A lone glutamate, surrounded mostly by oily side chains, is the only acid that the target presents at this site. The target is a DUF6538 domain-containing protein from Azospirillum, and the binder is a nanobody.

Target sequence: MSSYLKRKGDRMVFRRRIPQSLIARFGRSKLAISLGDLGPRAARAKARALAAQSDELFSMVSRNLHLSPPK

Starting nanobody: QVQLQESGGGLVQAGGSLRLSCAAAGRTSGILLMGWFRQAPGKEREFVGTMGWNLELAYYADSVKGRFIISRDNAKNTVYLQMNSLKPEDTAVYYCAADYADPRSGEVDTYWGQGTQVTVSS

This is the structural model for those sequences.
Amino acid sequence: MSSYLKRKGDRMVFRRRIPQSLIARFGRSKLAISLGDLGPRAARAKARALAAQSDELFSMVSRNLHLSPPK
Amino acid sequence: QVQLQESGGGLVQAGGSLRLSCAAAGRTSGILLMGWFRQAPGKEREFVGTMGWNLELAYYADSVKGRFIISRDNAKNTVYLQMNSLKPEDTAVYYCAADYADPRSGEVDTYWGQGTQVTVSS
């Protein structure tokens, strides 16, 4: 299962592409967040939290782009 | 459950700046987004901006983009709204809101603060 968790050297990183339709809105194509030296279980838990947060953010932006104005 | 408390509102001249704070307490591990809404007298509540709880990514309403900046203090459960180049049209009660995932049902609910008044005089 892809949890957006990537190894970069001795560190783990949360990495997720921003949906194509939203890249212009955010001014970047990807999220990359260092997880530091967390153990495997803690790193997976944090990656799940970041995935859920980015899911909700992308959903909200997509709704606002679709419903503007009067939003 | 999570509790939100806004602060930092006040009276400011047009062109001025204010910084609002929103402190989150309680079970903050379920927070997905923190955001700001505002409501002027006689109008419906309006979206201002939001960001992911642990993300460096924010989204703003067109009316405030370029003037307002949302940020978070990593050492605190606090989100800020830096308001620059304020206009009389920005006068409103500003509410902090959090989208929160219920750990049992997985449903997302929104929690609200009590609001803080911002008045911009011409």

Numbering runs straight along each chain rather than following an antibody scheme. The glutamate is the target's Glu56. It lies in a helix, as do Gln53, Leu57 and Met60 nearby. In the starting design, the binder's Leu32, Leu33 and Val108 pack on Glu56, while its Asp99 brings a like charge close. The binder's Leu57 and Tyr59 reach another part of the site, around the target's Arg25 and Phe26.

The effect of every sequence change is inferred from how a structure prediction model rates the interface, so structures and outcomes alike are computed, not measured. Each design modifies the baseline, meaning the best design so far, and its substitutions are kept only if predicted binding improves. Substitutions made together share the outcome.

## Design 1: L33R and L57I

Q: The baseline is the starting nanobody. In CDR1, L33R replaces a leucine that packs on the target's Glu56, Leu57 and Met60. In CDR2, L57I replaces a leucine that packs on the target's Phe26, Arg28, Leu31 and Leu57. How does the interface respond?

A: This design is predicted to bind much worse, so the baseline stays. The model finds no placement it trusts, which leaves no new contacts to read. A likely factor is the charge of Arg33, which suits oily Leu57 and Met60 poorly, but L57I may also contribute.

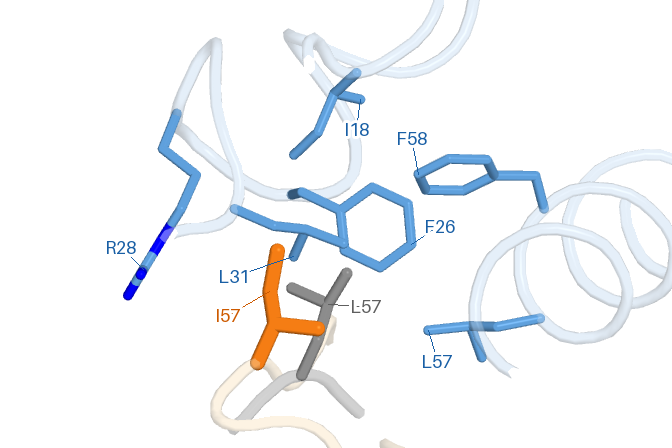
Close-up of L57I beside the target's Phe26, Leu31 and Leu57, with the old side chain gray, the new one orange and the target's residues blue. Dashes in these pictures mark polar contacts in a single prediction; only those that persist from model to model count as bonds in the text.

## Design 2: G52S and N54K

Q: Both substitutions fall in CDR2. Gly52 only grazes the target's Gln53 and Leu57. Asn54 packs on Gln53 and hydrogen-bonds to it, through its backbone as well as its side chain. What happens when serine and lysine take over?

A: The predicted effect is strongly negative, and the baseline is unchanged. No reliable docking emerges, so the fate of the Gln53 bonds is unknown. Lysine is longer than asparagine and carries a charge, which probably makes it a poor stand-in beside neutral Gln53.

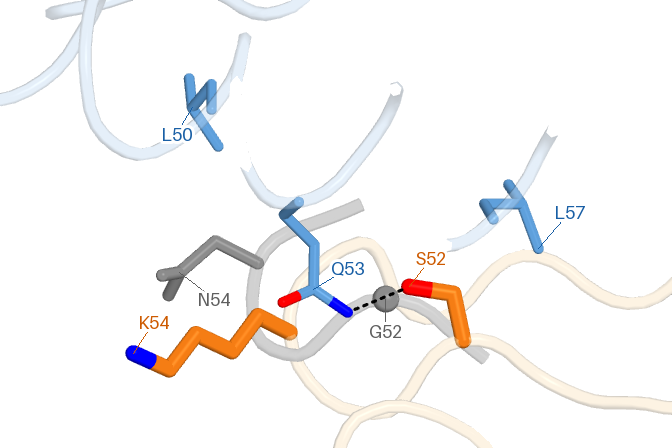
Close-up of N54K and G52S near the target's Leu50, Gln53 and Leu57.

## Design 3: A58L and D99A

Q: Ala58, in CDR2, makes only slight contact with the target's Phe26. Asp99, in CDR3, holds its negative charge close to the target's Glu56. What do a larger oily residue at 58 and a small neutral one at 99 do together?

A: Together they are predicted to diminish binding, and the baseline stands. The model cannot place this variant with confidence. D99A removes a like charge, which ought to help, so the contacts do not explain the result.

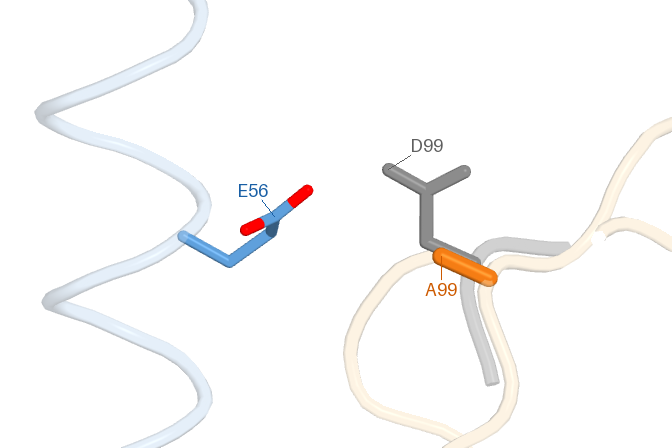
Close-up of D99A by the target's Glu56, with the variant laid onto the earlier design's pose.

## Design 4: D99N and V108P

Q: Here Asp99, still close to the target's Glu56, becomes asparagine, which is similar in size but neutral. Val108, also in CDR3, packs on the same glutamate and becomes proline. Does Glu56 gain or lose a partner?

A: The predicted effect is positive, and both substitutions enter the baseline. Asn99 now hydrogen-bonds to Glu56 and packs on it, while Pro108 hardly meets it. The likely reason is that a neutral polar side chain removes the clash of like charges, although V108P came along and may matter too.

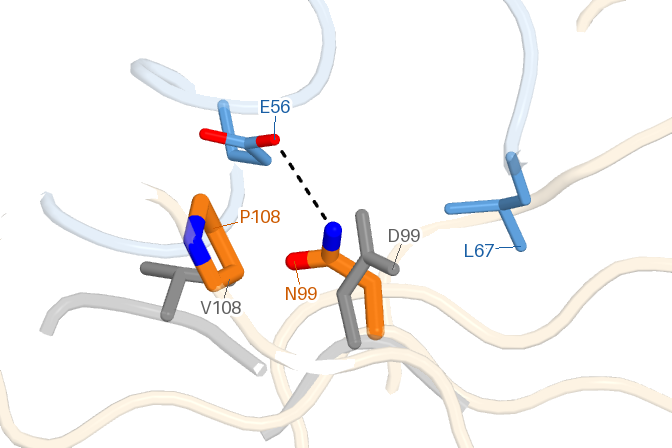
Close-up of D99N and V108P near the target's Glu56 and Leu67.

## Design 5: L32F, L57M and A58I

Q: Leu32, in CDR1, packs on the target's Ala52, Gln53 and Glu56. In CDR2, Leu57 packs on the target's Phe26, Leu31 and Leu57, and Ala58 lightly brushes Phe26. All three change to other oily residues. Is oiliness enough?

A: Not according to the model: the design is predicted to bind much worse, and the baseline remains. It yields no dependable pose. Since every replacement is still oily, side-chain size or shape is a more likely cause than polarity.

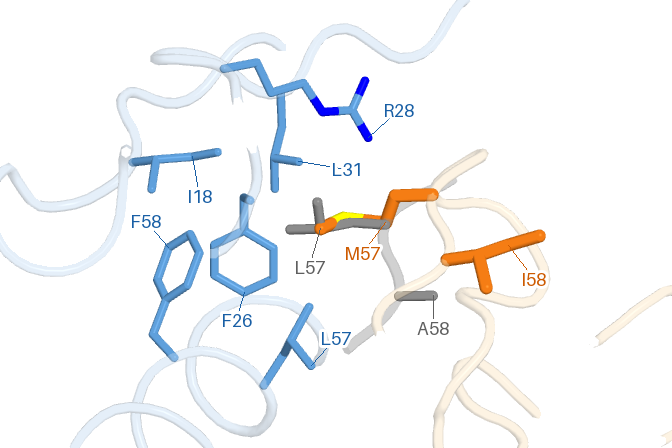
Close-up of L57M and A58I around the target's Phe26, Leu31 and Leu57.

## Design 6: L32P and G52N

Q: Leu32 in CDR1, which packs on the target's Ala52, Gln53 and Glu56, becomes proline. Gly52 in CDR2, which comes near Gln53 without packing on it, becomes asparagine. Can the two loops absorb these changes?

A: Binding is predicted to be much worse, and nothing is carried forward. The binder's position on the target is too uncertain to interpret. Asn52 adds a side chain where glycine has none, so crowding is one possible cause, with L32P equally open to blame.

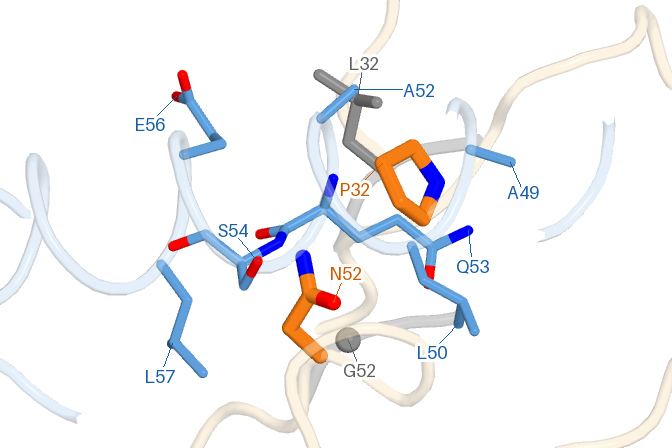
Close-up of L32P and G52N near the target's Ala52, Gln53 and Glu56, with the variant laid onto the earlier design's pose.

## Design 7: L32V, N54T and Y59L

Q: Leu32 packs on the target's Ala52, Gln53 and Glu56. Asn54 packs on Gln53 and bonds to it through backbone and side chain. Tyr59, in CDR2, packs on the target's Arg25 and Val61. What if valine, threonine and leucine replace them?

A: The trio is predicted to diminish binding by a large margin, and the baseline holds. Again the model commits to no pose. Leu59 lacks the aromatic ring of tyrosine, which may cost packing, but any of the three could be responsible.

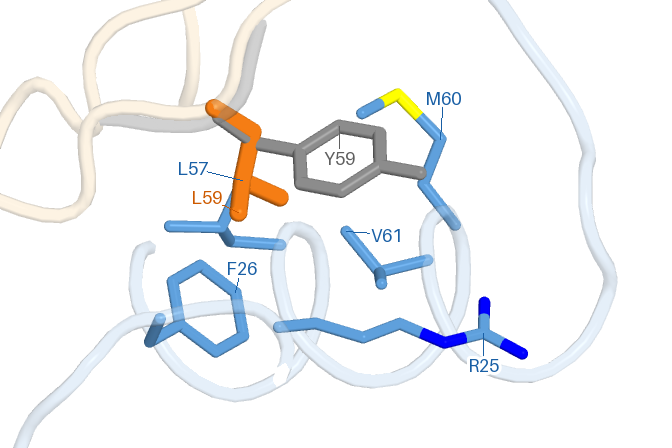
Close-up of Y59L near the target's Arg25, Phe26 and Val61, with the variant laid onto the earlier design's pose.

## Design 8: G52F and L55D

Q: Two CDR2 positions change. Gly52 sits at the edge of the target's Gln53, and Leu55 packs on the target's Leu50, Gln53 and Ser54. What follows from a large ring at 52 and an acid at 55?

A: A strongly negative effect is predicted, so the baseline carries on as before. The interface cannot be modelled with any certainty. An acid is a poor match for oily Leu50, which may explain part of the loss; the bulk of Phe52 may explain the rest.

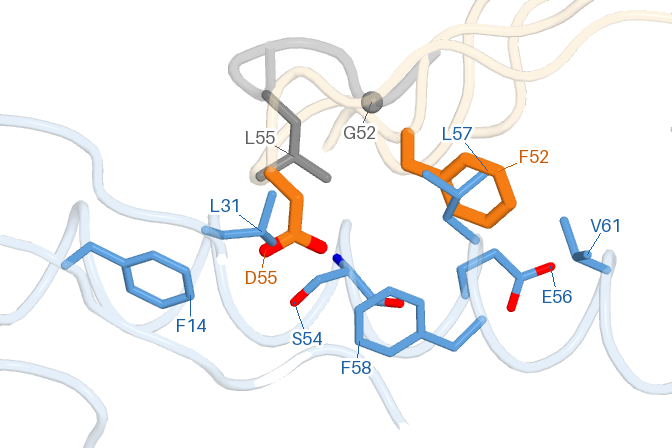
Close-up of L55D and G52F near the target's Leu31, Ser54 and Leu57, with the variant laid onto the earlier design's pose.

## Design 9: L32Y, T50I and Y59L

Q: Leu32 still packs on the target's Ala52, Gln53 and Glu56, and Tyr59 on Arg25 and Val61. Thr50, in CDR2, packs on the target's Met60. They become tyrosine, isoleucine and leucine. Does more oil near Met60 make up for the other changes?

A: It does not appear to, as the design is predicted to bind much worse and the baseline is kept. No credible pose comes out. At 32, smaller valine and proline and larger phenylalanine and tyrosine all now sit in weakened designs, which hints that leucine's size fits, though never in isolation.

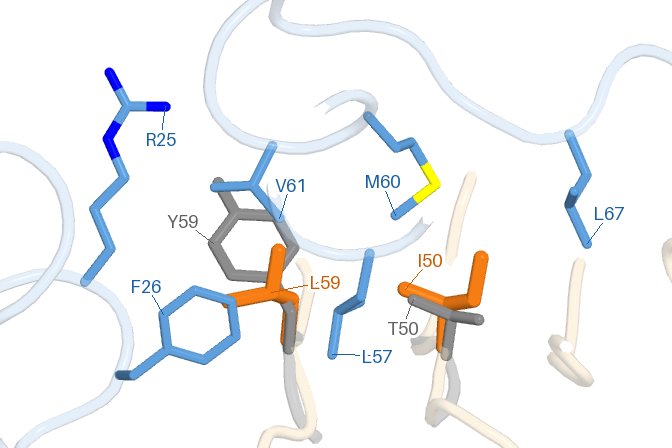
Close-up of Y59L and T50I near the target's Arg25, Met60 and Val61, with the variant laid onto the earlier design's pose.

## Design 10: P103K and D109Y

Q: Pro103 and Asp109 both lie in CDR3, and neither holds a steady contact with the target. Lysine and tyrosine replace them. Can idle positions be put to work?

A: This pair is predicted to boost binding, and both substitutions join the baseline. Lys103 forms a salt bridge with the target's Glu56, and Tyr109 packs on Met60. Opposite charges attract and an aromatic ring suits an oily neighbor, so either change, or both, may be behind the gain.

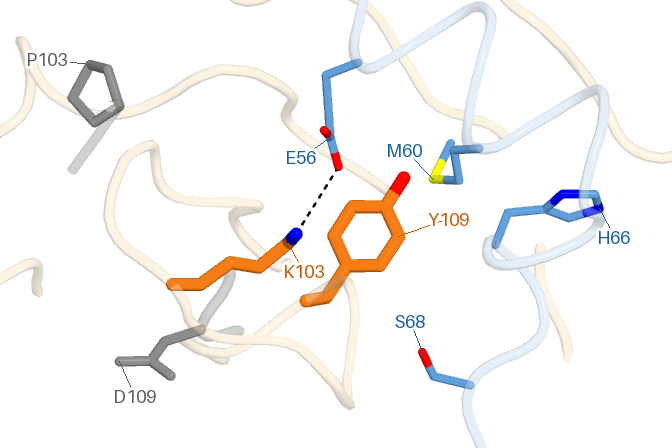
Close-up of D109Y and P103K near the target's Glu56, Met60 and His66, with the old binder laid onto the new pose.

## Design 11: A58N, Y59R and N99D

Q: Ala58 skims the target's Phe26. Tyr59 now packs on the target's Arg25, Phe26, Val61 and His66. Asn99 hydrogen-bonds to Glu56 and packs on it. What do asparagine, arginine and a return to aspartate do here?

A: Predicted binding becomes much worse, and the baseline keeps its own residues. The pose is not one the model stands behind. Like charges offer a plausible reason: Arg59 would face the target's Arg25, and Asp99 the target's Glu56.

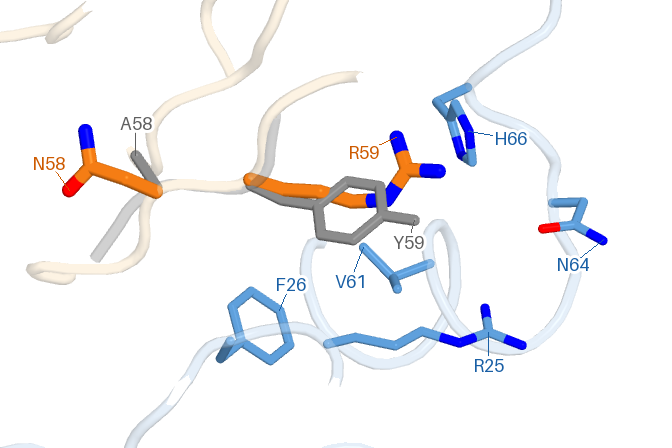
Close-up of Y59R and A58N near the target's Arg25, Phe26 and His66, with the variant laid onto the earlier design's pose.

## Design 12: E56D and P108G

Q: The binder's own Glu56, in CDR2, uses its backbone to hydrogen-bond to the target's Arg28. Pro108, in CDR3, now packs on the target's Leu65. Do a shorter acid and a bare glycine change much?

A: The predicted effect is neutral, so the baseline is retained. Asp56 keeps the bond to Arg28, probably because the backbone makes it. Gly108 has no steady contact. Elsewhere, the binder's Leu55 gains packing on Leu31 while its Leu33 loses Met60.

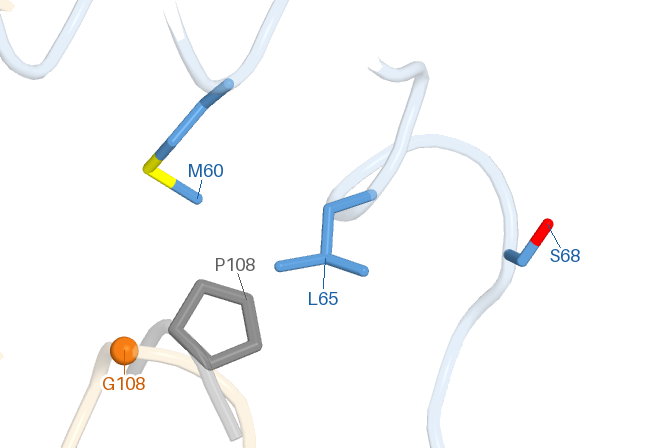
Close-up of P108G near the target's Met60, Leu65 and Ser68.

## Design 13: E56G, D102N and E107Y

Q: The binder's Glu56 still bonds to the target's Arg28 through its backbone. Asp102 and Glu107, in CDR3, have no steady contact. What if glycine, asparagine and tyrosine take these places?

A: The design is predicted to bind better, and all three substitutions enter the baseline. The side chain of Tyr107 hydrogen-bonds to the backbone of the target's His66 and packs on His66, Pro69 and Pro70. Gly56 barely meets Ile33, Asn102 stays idle, and Leu55 gains a backbone hydrogen bond to Gln53. Tyrosine's ring and hydroxyl suit this mixed surface, so E107Y is the likeliest source of the gain, though not a proven one.

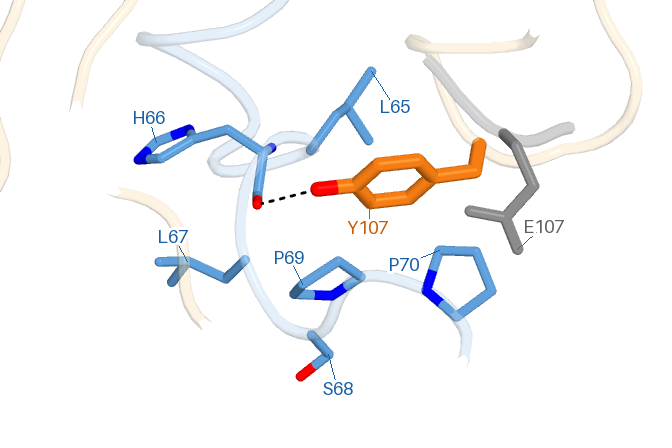
Close-up of E107Y against the target's His66, Pro69 and Pro70.

## Design 14: Y107K, P108I and Y109G

Q: Three neighbors in CDR3 change. Tyr107 bonds to the backbone of the target's His66 and packs on His66, Pro69 and Pro70. Pro108 packs on Met60 and Leu65, and Tyr109 on Met60. What remains with lysine, isoleucine and glycine?

A: Much weaker binding is predicted, and the baseline stays put. Lys107 and Gly109 hold no steady contact, and Ile108 packs on Glu56 instead. Thr50 picks up Met60, but Arg45 loses Pro69, Phe47 loses His66 and Leu55 loses its bond to Gln53. The loss of two aromatic rings is a likely cause.

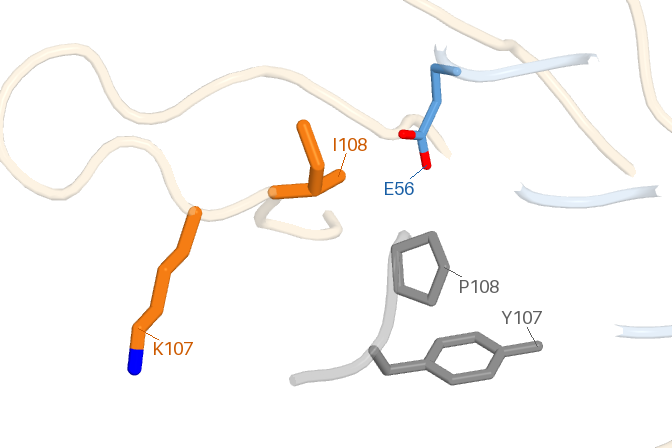
Close-up of Y107K and P108I near the target's Glu56, with the old binder laid onto the new pose.

## Design 15: L57H, Y107F and P108L

Q: The binder's Leu57 packs on the target's Phe26, Arg28, Leu31, Leu57 and Phe58. Tyr107 bonds to the His66 backbone and packs on His66, Pro69 and Pro70, while Pro108 packs on Met60 and Leu65. How do histidine, phenylalanine and leucine compare?

A: The predicted effect is negative, and large; the baseline is unaltered. His57 keeps only Arg28 and Leu31, Phe107 packs on Ser59 and Arg63 instead, and Leu108 has no steady contact. Phe37 and Phe47 also lose Pro69 and His66, and Tyr59 loses Phe26. Phenylalanine has no hydroxyl to replace tyrosine's hydrogen bond, which may be part of the reason.

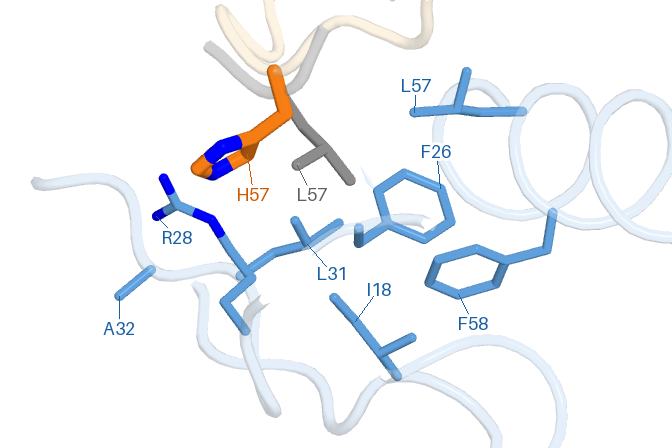
Close-up of L57H near the target's Phe26, Arg28 and Leu31.

## Design 16: I31Y and Y107V

Q: Ile31, in CDR1, has only a marginal contact with the target's Gln53. Tyr107 keeps its bond to the His66 backbone and its packing on His66, Pro69 and Pro70. What do tyrosine at 31 and valine at 107 bring?

A: The design is predicted to bind worse, and the baseline is not replaced. Tyr31 touches Gln53 as faintly as before, and Val107 has no steady contact. Phe37 and Arg45 lose Pro69, and the binder's Leu57 loses Phe58. Valine has neither ring nor hydroxyl, so it probably cannot do tyrosine's job.

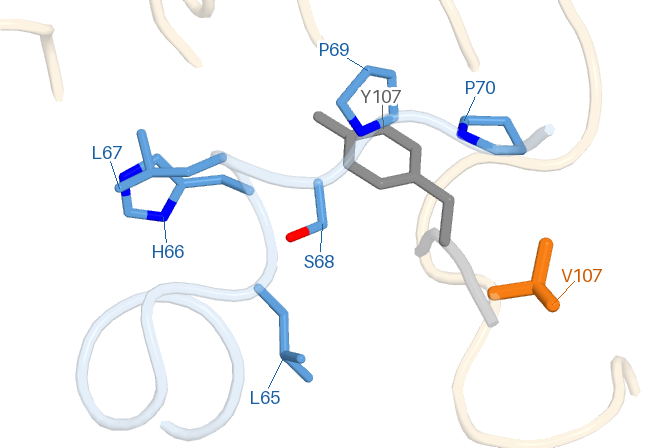
Close-up of Y107V near the target's His66, Pro69 and Pro70.

## Design 17: G52L and Y59E

Q: Gly52 lies just within reach of the target's Gln53. Tyr59 hydrogen-bonds to the target's Arg25 and packs on Arg25, Phe26, Val61 and His66. Would leucine at 52 and an acid facing Arg25 serve better?

A: Binding is predicted to be much worse, and the baseline stands. Glu59 does form a salt bridge with Arg25, and it hydrogen-bonds to His66 and packs on it. Leu52 packs on the target's Leu57. Yet the whole pose shifts, and Leu33 loses Glu56 and Leu57. Glutamate has no ring to pack on Phe26 and Val61, which may outweigh the charge pairing.

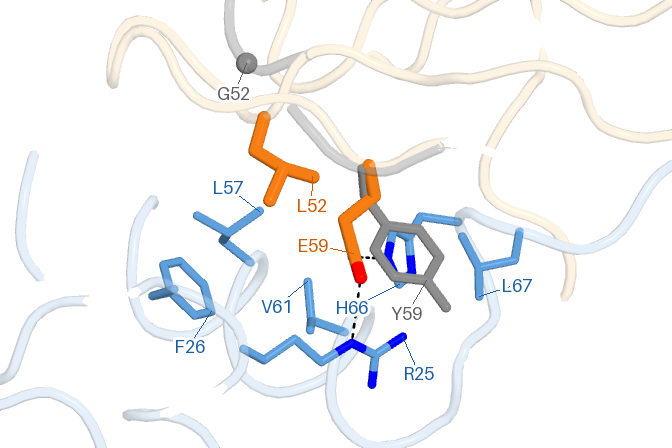
Close-up of Y59E and G52L near the target's Arg25, Phe26 and His66, with the old binder laid onto the new pose.

## What this target wants from a binder

The overall best is the baseline set by design 13, carrying D99N, V108P, P103K, D109Y, E56G, D102N and E107Y. It is predicted to bind much better than the starting nanobody, with a confidently modelled interface.

Final nanobody: QVQLQESGGGLVQAGGSLRLSCAAAGRTSGILLMGWFRQAPGKEREFVGTMGWNLGLAYYADSVKGRFIISRDNAKNTVYLQMNSLKPEDTAVYYCAANYANKRSGYPYTYWGQGTQVTVSS

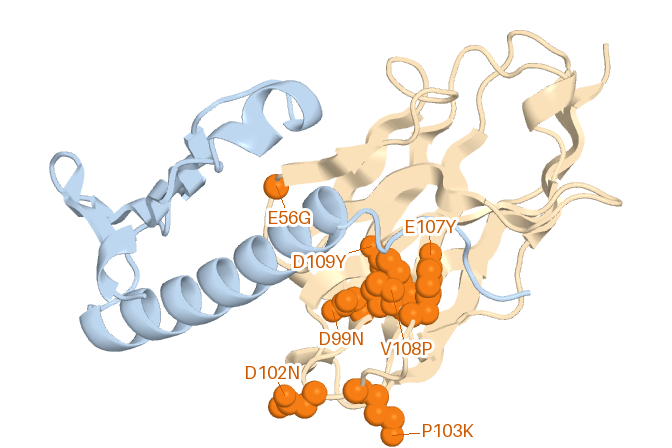
The whole final complex, with the target pale blue, the binder pale orange and the side chains that differ from the start shown as orange spheres.

No substitution was tested alone, so these lessons are what the predictions favor, not proven rules.

Facing the target's Glu56, they favor a neutral polar residue at 99. Asparagine bonds there, while designs with aspartate or alanine fare worse. Lys103 paired with Glu56 when introduced, but that salt bridge is not among the final contacts.

Around the target's His66, Pro69 and Pro70, they favor tyrosine at 107, with both ring and hydroxyl; lysine, phenylalanine and valine all appear in weakened designs. Tyrosine at 109 gives Met60 an aromatic neighbor. Proline at 108 packs on Met60 and Leu65, though glycine there came with no predicted loss.

In CDR1 and CDR2, the predictions favor keeping leucine at 32, 33, 55 and 57, asparagine at 54 for Gln53, and tyrosine at 59 for Arg25 and its oily surroundings. Every design that changes one of these is predicted to bind worse.

What to avoid is an acid near Glu56, a charge set against the oily patches, and added bulk at Gly52 or Ala58, where every larger residue tried sits in a weakened design. A new salt bridge, as Glu59 shows, does not make up for a disturbed pose.